# Fitting a nanobody to a DUF3052 protein

A proline on a β-strand marks the binding site on this target, a DUF3052 domain-containing protein from Actinomycetota. The site also takes in a neighbouring helix and several charged side chains. All structures and outcomes here are computed rather than measured, with each effect judged by comparing predicted interfaces.

Target sequence: MSVISKLQIKPGQSVVVLGKPDDVQLEIEAAGDAAAADAVLAFVTTSGDLLGTDAQAALAAARRDALAWVAYPKGGKLGTDLNRDTLAAALSERGVRPVRQVAIDDTWSALRFRPGD

Starting nanobody: EVQLLESGGGEVQPGGSLRLSCAASGFTFSDMIMSWYRQAPGKQREWVSTIFPRGLIFYAESVKGRFTISRDNAKNTLYLQMSSLRAEDTAVYYCAKLDLEDLPLYTVDGADYWGQGTLVTVKP

Modelled complex:
Amino acid sequence: MSVISKLQIKPGQSVVVLGKPDDVQLEIEAAGDAAAADAVLAFVTTSGDLLGTDAQAALAAARRDALAWVAYPKGGKLGTDLNRDTLAAALSERGVRPVRQVAIDDTWSALRFRPGD
Amino acid sequence: EVQLLESGGGEVQPGGSLRLSCAASGFTFSDMIMSWYRQAPGKQREWVSTIFPRGLIFYAESVKGRFTISRDNAKNTLYLQMSSLRAEDTAVYYCAKLDLEDLPLYTVDGADYWGQGTLVTVKP
């Protein structure tokens, strides 16, 4: 199953990709405004990055129940202080809840968020 | 090898309480998302509650406010405290371990392993 299919992105949906490292390969034609996109995929490396504009754009997408994904390095790679659990907990405090995890590649996983309770 | 052993099921009256336990072995329990599922007679297995390693918790709407999931990472044990039990809570309850990759949370498809179950019967 392709990464696009795992991210639940369907043909014709607009996608914005934020903060993606150059060495991550995605077959996604990303364009447009994150506030209006059908899908937002934000790459964060550390817990400090969760305070930045990329993470805020993903949270806003989650709150409007768009396809909102936050990618993080798995296995402590890239010096991250994040993992699945700490990312889920941090964003759950900000009005969203995790609903799915997928692997993007050997270095990156992503959590999908939807509106919280 | 992964093993999950549920216990604590039994018969109770409506409004009663039970505490389910799940003893886990064969994996690093403290790293895993753990869940409870249930299957009523003639119905599909359904998600009940999920707890993350560090205590983030979610409940199905049907049990919210009545059930409490918890874990003891030192004892490799998952718990479900059930209260205000109703006839519709009658089911076999399964402890489940979720896998770390490509999983939907809060659905039966996300469970990697689950045990043989423990029966909870709430009398009419």
């Amino acid at each position: 199953m392709s990464v696009i299919s795992k991210l639940q992105i369907k043909p014709g949906q607009s996608v914005v990709v934020l903060g993606k490292p150059d060495d991550v390969q995605l077959e996604i034609e990303a364009a447009g405004d994150a506030a209006a996109a059908d899908a937002v995929l934000a790459f964060v490396t550390t817990s400090g990055d969760l305070l930045g504009t990329d993470a805020q754009a993903a949270l806003a997408a989650a709150r409007r129940d768009a396809l909102a994904w936050v990618a993080y390095p798995k296995g402590g790679k890239l010096g991250t202080d994040l993992n699945r659990d700490t990312l889920a907990a941090a964003l759950s405090e900000r009005g969203v809840r995790p609903v799915r995890q997928v692997a993007i590649d050997d270095t990156w996983s992503a959590l999908r968020f939807r509106p919280g309770d | 090898e992964v093993q999950l052993l549920e216990s604590g099921g039994g018969e109770v009256q409506p409004g009663g309480s039970l505490r389910l336990s799940c003893a886990a072995s064969g994996f690093t329990f403290s790293d895993m998302i753990m869940s409870w599922y249930r299957q009523a007679p003639g119905k599909q297995r359904e998600w009940v509650s999920t707890i993350f390693p560090r205590g983030l918790i979610f409940y199905a709407e049907s049990v919210k406010g009545r059930f409490t999931i918890s874990r003891d990472n030192a004892k490799n044990t998952l718990y479900l405290q059930m209260s205000s039990l109703r006839a519709e809570d009658t089911a076999v309850y399964y402890c489940a371990k979720l896998d770390l990759e490509d999983l939907p949370l809060y659905t039966v498809d996300g469970a990697d392993y689950w045990g043989q179950g423990t029966l909870v019967t709430v009398k009419p």

Numbering is sequential along each chain and follows no antibody scheme. Residues belong to the binder unless marked as the target's. Each mutant is built on and compared with the reference, the best design so far.

## D to F at position 102

Problem: What's the likely effect of this CDR3 mutation?

Solution: Likely a large loss in binding. D102 forms a salt bridge with target K6 and hydrogen-bonds to the backbone of target Q101 and A103. The mutant cannot be placed reliably, perhaps because phenylalanine has no charge to offer the lysine. D102 stays.

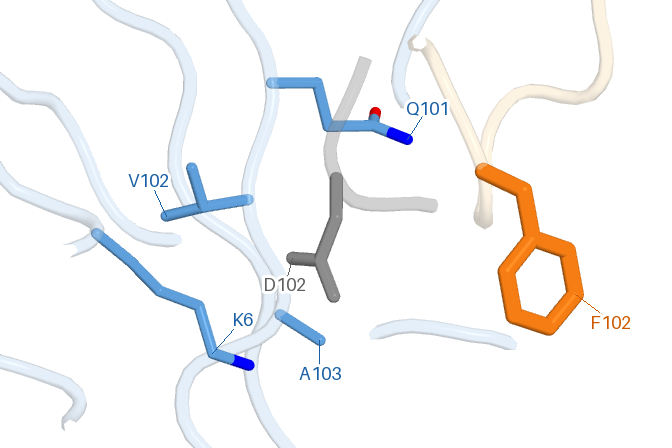
D to F at position 102 is overlaid on the earlier pose, with the old side chain gray, the new one orange, and target K6, Q101 and A103 blue. Only one of the repeated predictions is pictured each time, with dashes for its possible hydrogen bonds; the text goes by what most predictions agree on, which may be fewer bonds.

## L to A at position 103

Problem: Does this mutant improve on the reference?

Solution: Yes, predicted binding improves. Both leucine and alanine make a main-chain hydrogen bond from CDR3 to target Q101, so the contacts do not explain the gain. This mutant becomes the reference.

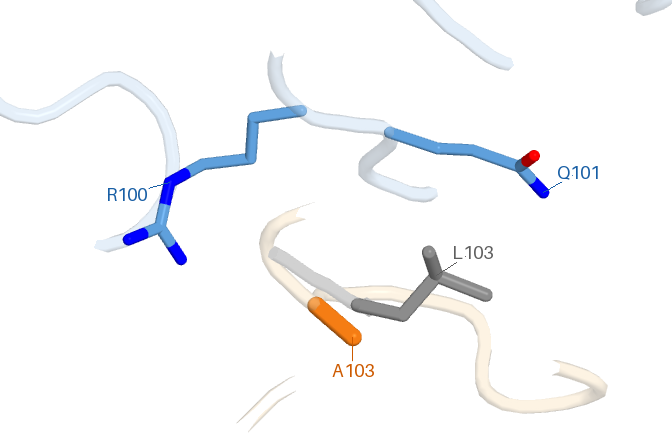
L to A at position 103 is shown with target R100 and Q101.

## Y to D at position 106

Problem: Is binding increased, decreased or unchanged?

Solution: Greatly decreased, in the prediction. Y106 in CDR3 lies against target R97, P98 and V99 and hydrogen-bonds to the proline's backbone. Aspartate trades this for a salt bridge with target R97, apparently a poor substitute for a broad ring. Y106 stays.

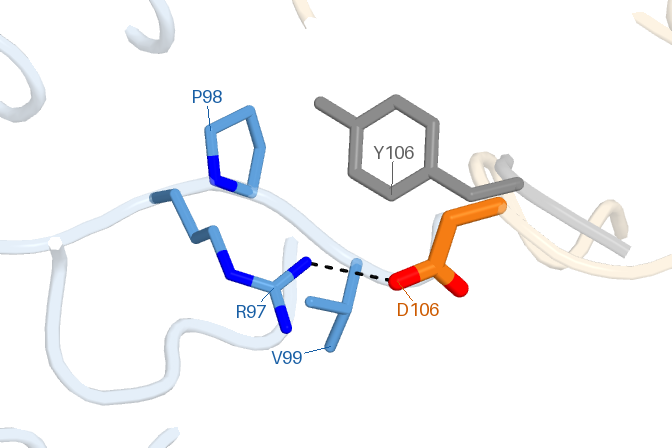
Y to D at position 106 is shown with target R97, P98 and V99.

## P to S at position 53, A to E at 103, P to T at 104

Problem: Would these mutations be a step backward?

Solution: No, the prediction is more like standing still. In CDR2, S53 hydrogen-bonds to target D85 where proline rests against it, and T104 makes the same exchange at target R100. E103 keeps the backbone bond and adds a salt bridge with target R84. The new polar contacts may merely repay the lost packing and the cost of shedding water. The reference stands.

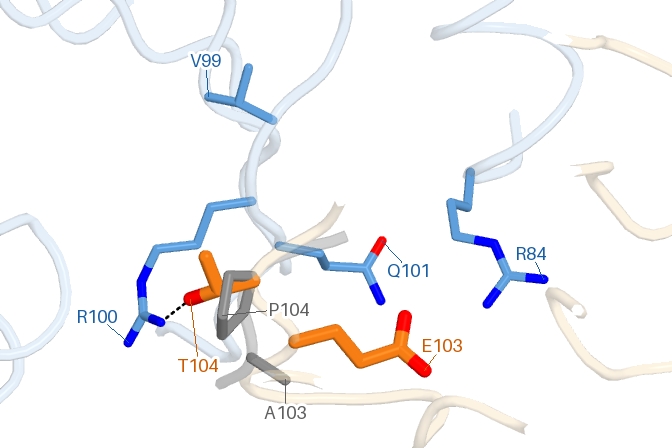
A to E at position 103 and P to T at 104 appear with target R84, R100 and Q101.

## M to Y at position 32, L to D at 98, L to W at 105

Problem: Is it true that these mutations leave binding unaffected?

Solution: No, predicted binding drops steeply. In the reference, M32 in CDR1 has no lasting contact, L98 in CDR3 grazes target R84, and L105 nestles against target P98 and V99. The mutant has no dependable pose. Tryptophan's bulk or aspartate's charge could be responsible, but the two are not separated. None of the mutations is kept.

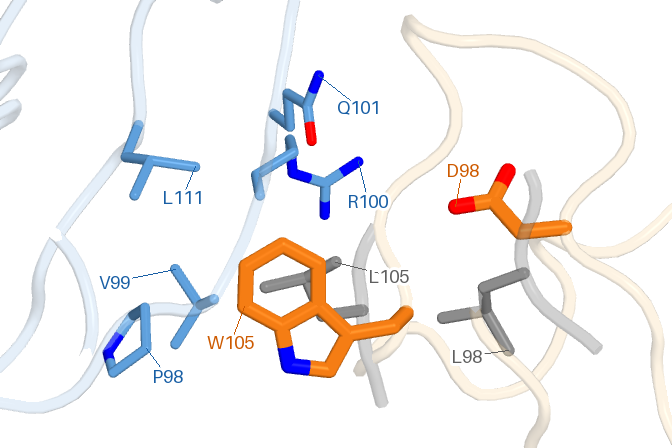
L to W at position 105 and L to D at 98 appear with target P98, V99, R100 and Q101.

## F to V at position 58

Problem: Is this mutation affinity-enhancing, affinity-reducing or affinity-neutral?

Solution: Affinity-reducing, as modelled. F58 in CDR2 covers target R97 and P98, whereas valine seems too short to hold either. A new contact between R54 and target D85 does not make up the difference. F58 stays.

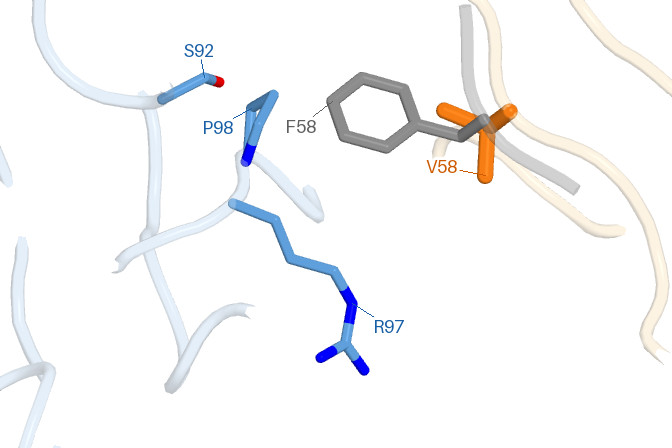
F to V at position 58 is shown with target S92, R97 and P98.

## A to D at position 103

Problem: What's the likely effect of aspartate here?

Solution: Likely a large loss in binding. A103 bonds to the backbone of target Q101, while the mutant finds no convincing placement. Charge alone is a doubtful explanation, since glutamate is tolerated here alongside other mutations. Aspartate's shorter side chain may hold its charge close enough to disturb the backbone pairing. A103 stays.

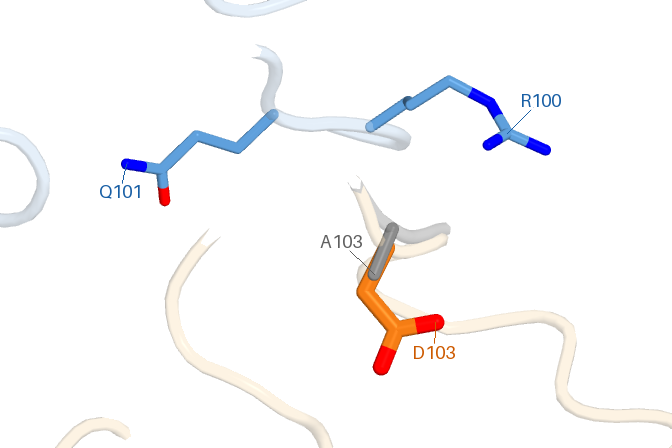
A to D at position 103 is shown with target R100 and Q101.

## F to K at position 52, P to T at 104, Y to S at 106

Problem: Does this version bind better than the reference?

Solution: No, predicted binding declines sharply. The mutations remove rings that meet target D85 and A88 (F52), target R100 (P104), and target R97 through V99 (Y106). Lost packing is a plausible cause, but the pose is uncertain and no single mutation can be blamed. The reference stands.

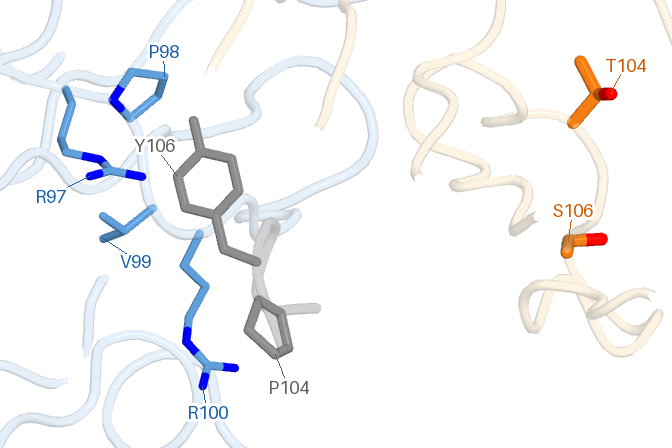
Y to S at position 106 and P to T at 104 are overlaid on the earlier pose, with target R97 through R100.

## R to L at position 54

Problem: Classify the effect on binding as increased, decreased or unchanged.

Solution: Greatly increased, in the prediction. R54 in CDR2 has no stable partner, whereas leucine settles against target D85 and T86. Despite the acidic aspartate, this patch of helix seems to favor compact packing over a long, flexible cation. This mutant becomes the reference.

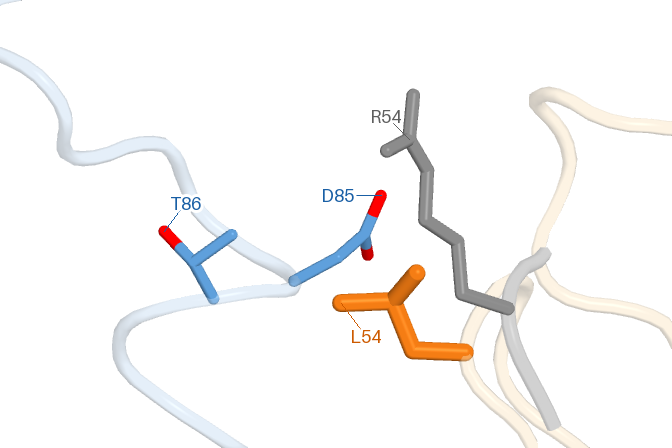
R to L at position 54 is shown with target D85 and T86.

## L to G at position 100

Problem: Would glycine here be a step backward?

Solution: Yes, modelled binding worsens. L100 in CDR3 makes a backbone hydrogen bond to target Q101, which glycine only brushes. Glycine's flexibility may loosen this stretch of the loop. The reference stands.

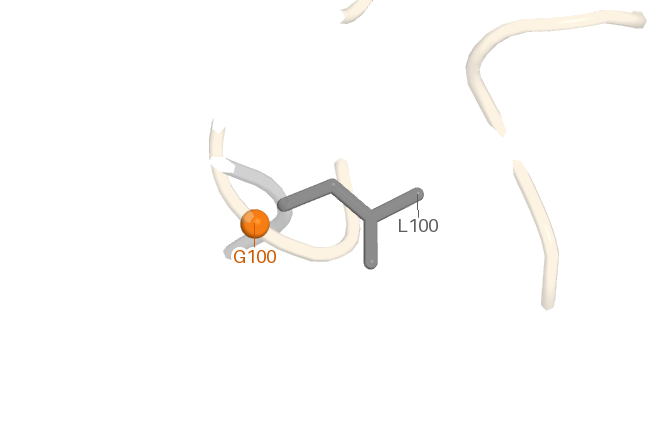
L to G at position 100 is shown with no target residue near enough to draw.

## F to L at position 29, D to G at 99, Y to D at 106

Problem: Is it true that this combination leaves binding unaffected?

Solution: No, predicted binding falls a long way. Positions 29 and 99 have no lasting contact before or after. D106 pairs with target R97 and still touches target V99, but gives up target P98. Elsewhere, L105 gains contact with target Q101 and D31 loses its backbone bond to target R84. Losing the tyrosine probably contributes, given its effect alone. Nothing is carried forward.

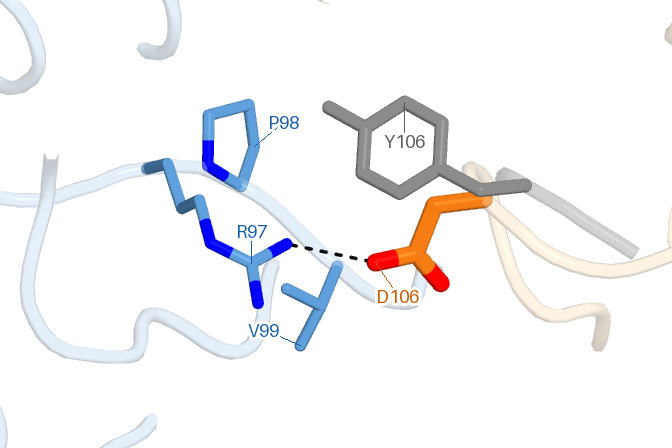
Y to D at position 106 is shown with target R97, P98 and V99.

## D to P at position 99, L to G at 100, D to E at 109

Problem: Categorise this CDR3 combination: affinity-enhancing, affinity-reducing or affinity-neutral?

Solution: Affinity-enhancing, as modelled. P99 gains a backbone hydrogen bond to target Q101, while G100 loses one and only skims target R84 and Q101. D102 gains a main-chain bond to target Q101, L105 loses contact with target R100, and position 109 remains unengaged. Since G100 alone is unfavorable, its companions presumably compensate, perhaps through proline stiffening the loop. All three mutations enter the reference.

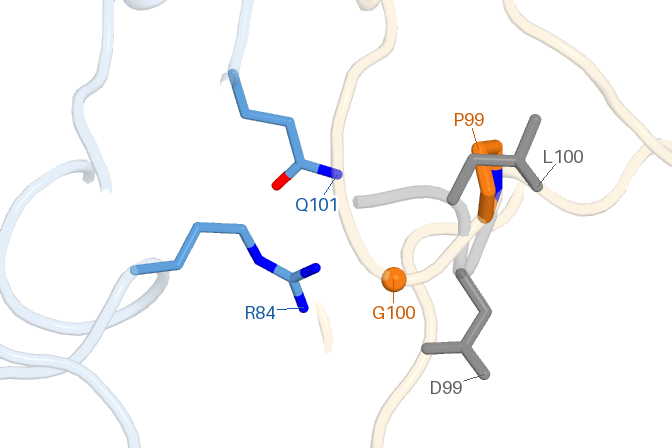
L to G at position 100 and D to P at 99 appear with target R84 and Q101.

## I to L at position 33

Problem: What's the likely effect of this CDR1 mutation?

Solution: Likely no real change. Both isomers lean on target R84, suggesting that either nonpolar shape serves. P99 loses its bond to target Q101 without evident cost. I33 stays.

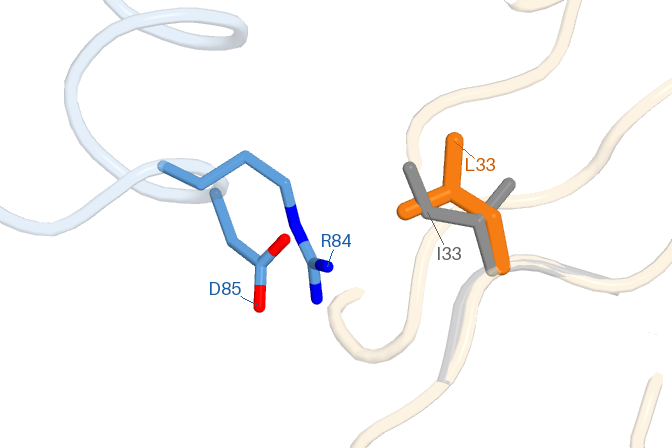
I to L at position 33 is shown with target R84 and D85.

## P to G at position 53, F to L at 58, D to F at 102

Problem: Does this mutant bind better than the reference?

Solution: No, computed binding declines severely. In the reference, P53 meets target D85, F58 covers target R97 and P98, and D102 pairs with target K6. The mutant yields no trustworthy pose. F102, very damaging alone, could account for this, leaving the cost of the other mutations unknown. None is kept.

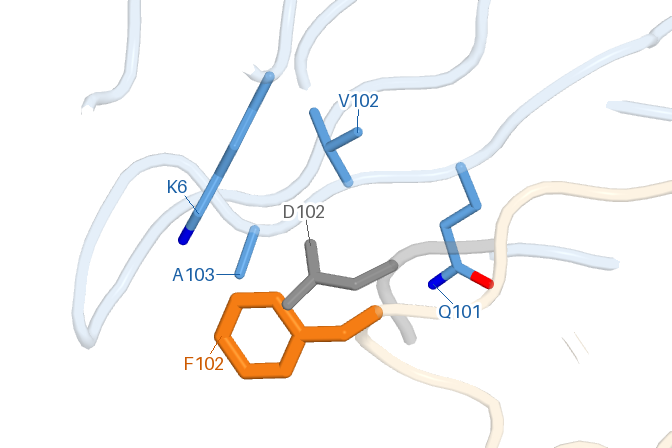
D to F at position 102 is shown with target K6, Q101, V102 and A103.

## P to M at position 99, D to R at 102, P to D at 104

Problem: Is binding increased, decreased or unchanged?

Solution: Greatly decreased, in the prediction. M99 and R102 only graze target Q101, losing the hydrogen bonds at both positions and the salt bridge to target K6, which arginine may repel. D104 exchanges packing for a salt bridge with target R100. F52 also loses contact with target D85, and E101 with target A103. The reference stands.

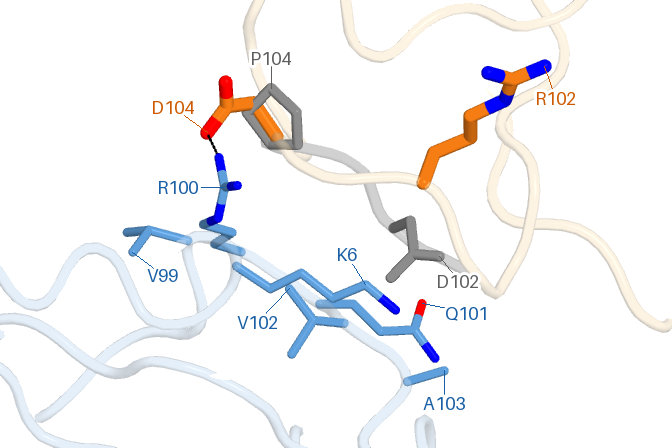
D to R at position 102 and P to D at 104 appear with target K6, R100, Q101 and A103.

## F to K at position 52

Problem: Would this CDR2 mutation be a step backward?

Solution: Yes, predicted binding worsens greatly. F52 spans helix and strand, touching target D85, A88 and P98. With lysine, the binder cannot be placed with confidence. A flexible, charged chain probably cannot fill the ring's space, even with an aspartate nearby. F52 stays.

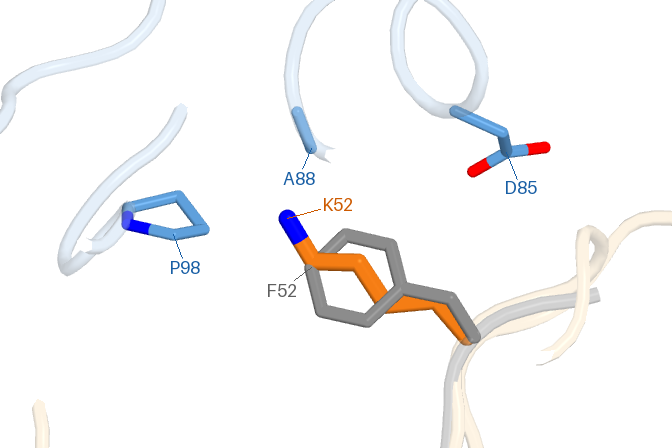
F to K at position 52 is overlaid on the earlier pose, with target D85, A88 and P98.

## L to V at position 105

Problem: Is it true that valine here leaves binding unaffected?

Solution: No, modelled binding drops sharply. Leucine reaches target P98, V99 and Q101. Valine keeps only the packing and backbone bond with target V99, and neighbouring Y106 no longer rests on target P98. Leucine's extra reach seems to support both positions. L105 stays.

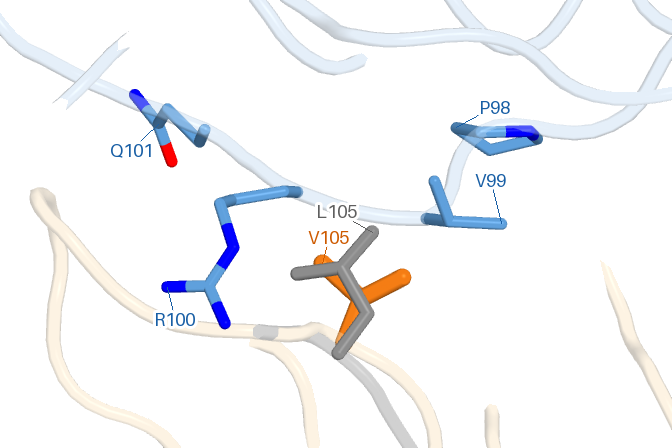
L to V at position 105 is shown with target P98 through Q101.

## M to Y at position 32

Problem: Is this mutation affinity-enhancing, affinity-reducing or affinity-neutral?

Solution: Affinity-neutral, as modelled. Either side chain makes only glancing contact with target R84, so the position appears peripheral. M32 stays.

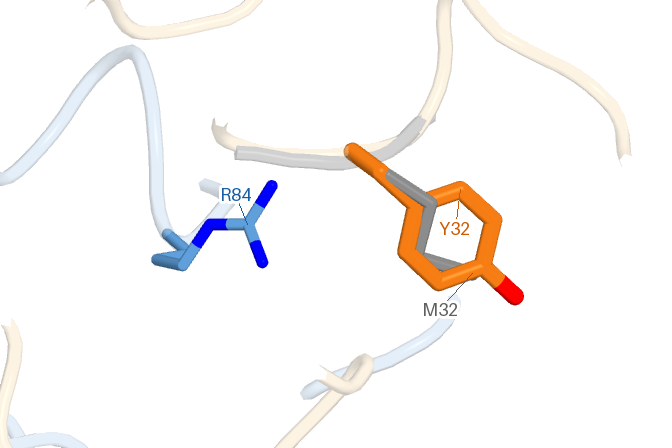
M to Y at position 32 is shown with target R84.

## What the target wants

The best design carries R to L at position 54, D to P at 99, L to G at 100, L to A at 103 and D to E at 109. Its predicted binding is far better than the start's, and its interface is modelled with confidence.

Final sequence: EVQLLESGGGEVQPGGSLRLSCAASGFTFSDMIMSWYRQAPGKQREWVSTIFPLGLIFYAESVKGRFTISRDNAKNTLYLQMSSLRAEDTAVYYCAKLPGEDAPLYTVEGADYWGQGTLVTVKP

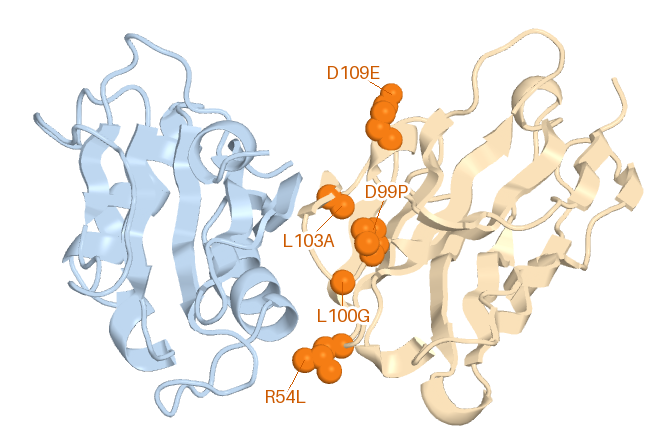
The whole complex shows the target in pale blue, the binder in pale orange, and side chains differing from the start as orange spheres.

The predictions favor a CDR3 that pairs its backbone with the target strand at V99 and Q101. Along that loop they favor aspartate at 102 facing target K6, alanine at 103, and leucine at 105 with tyrosine at 106 covering target P98 and V99. In CDR2 they favor aromatic rings at 52 and 58 around the same proline, and leucine at 54 against the helix. CDR1 is more forgiving, accepting tyrosine at 32 or leucine at 33.

The changes to avoid, according to the predictions, are removing the acid at 102, shortening the side chains at 58 or 105, placing aspartate at 103, and introducing glycine at 100 alone. Charged replacements for the rings at 52 and 106 also fare badly, even with an opposite charge close by on the target.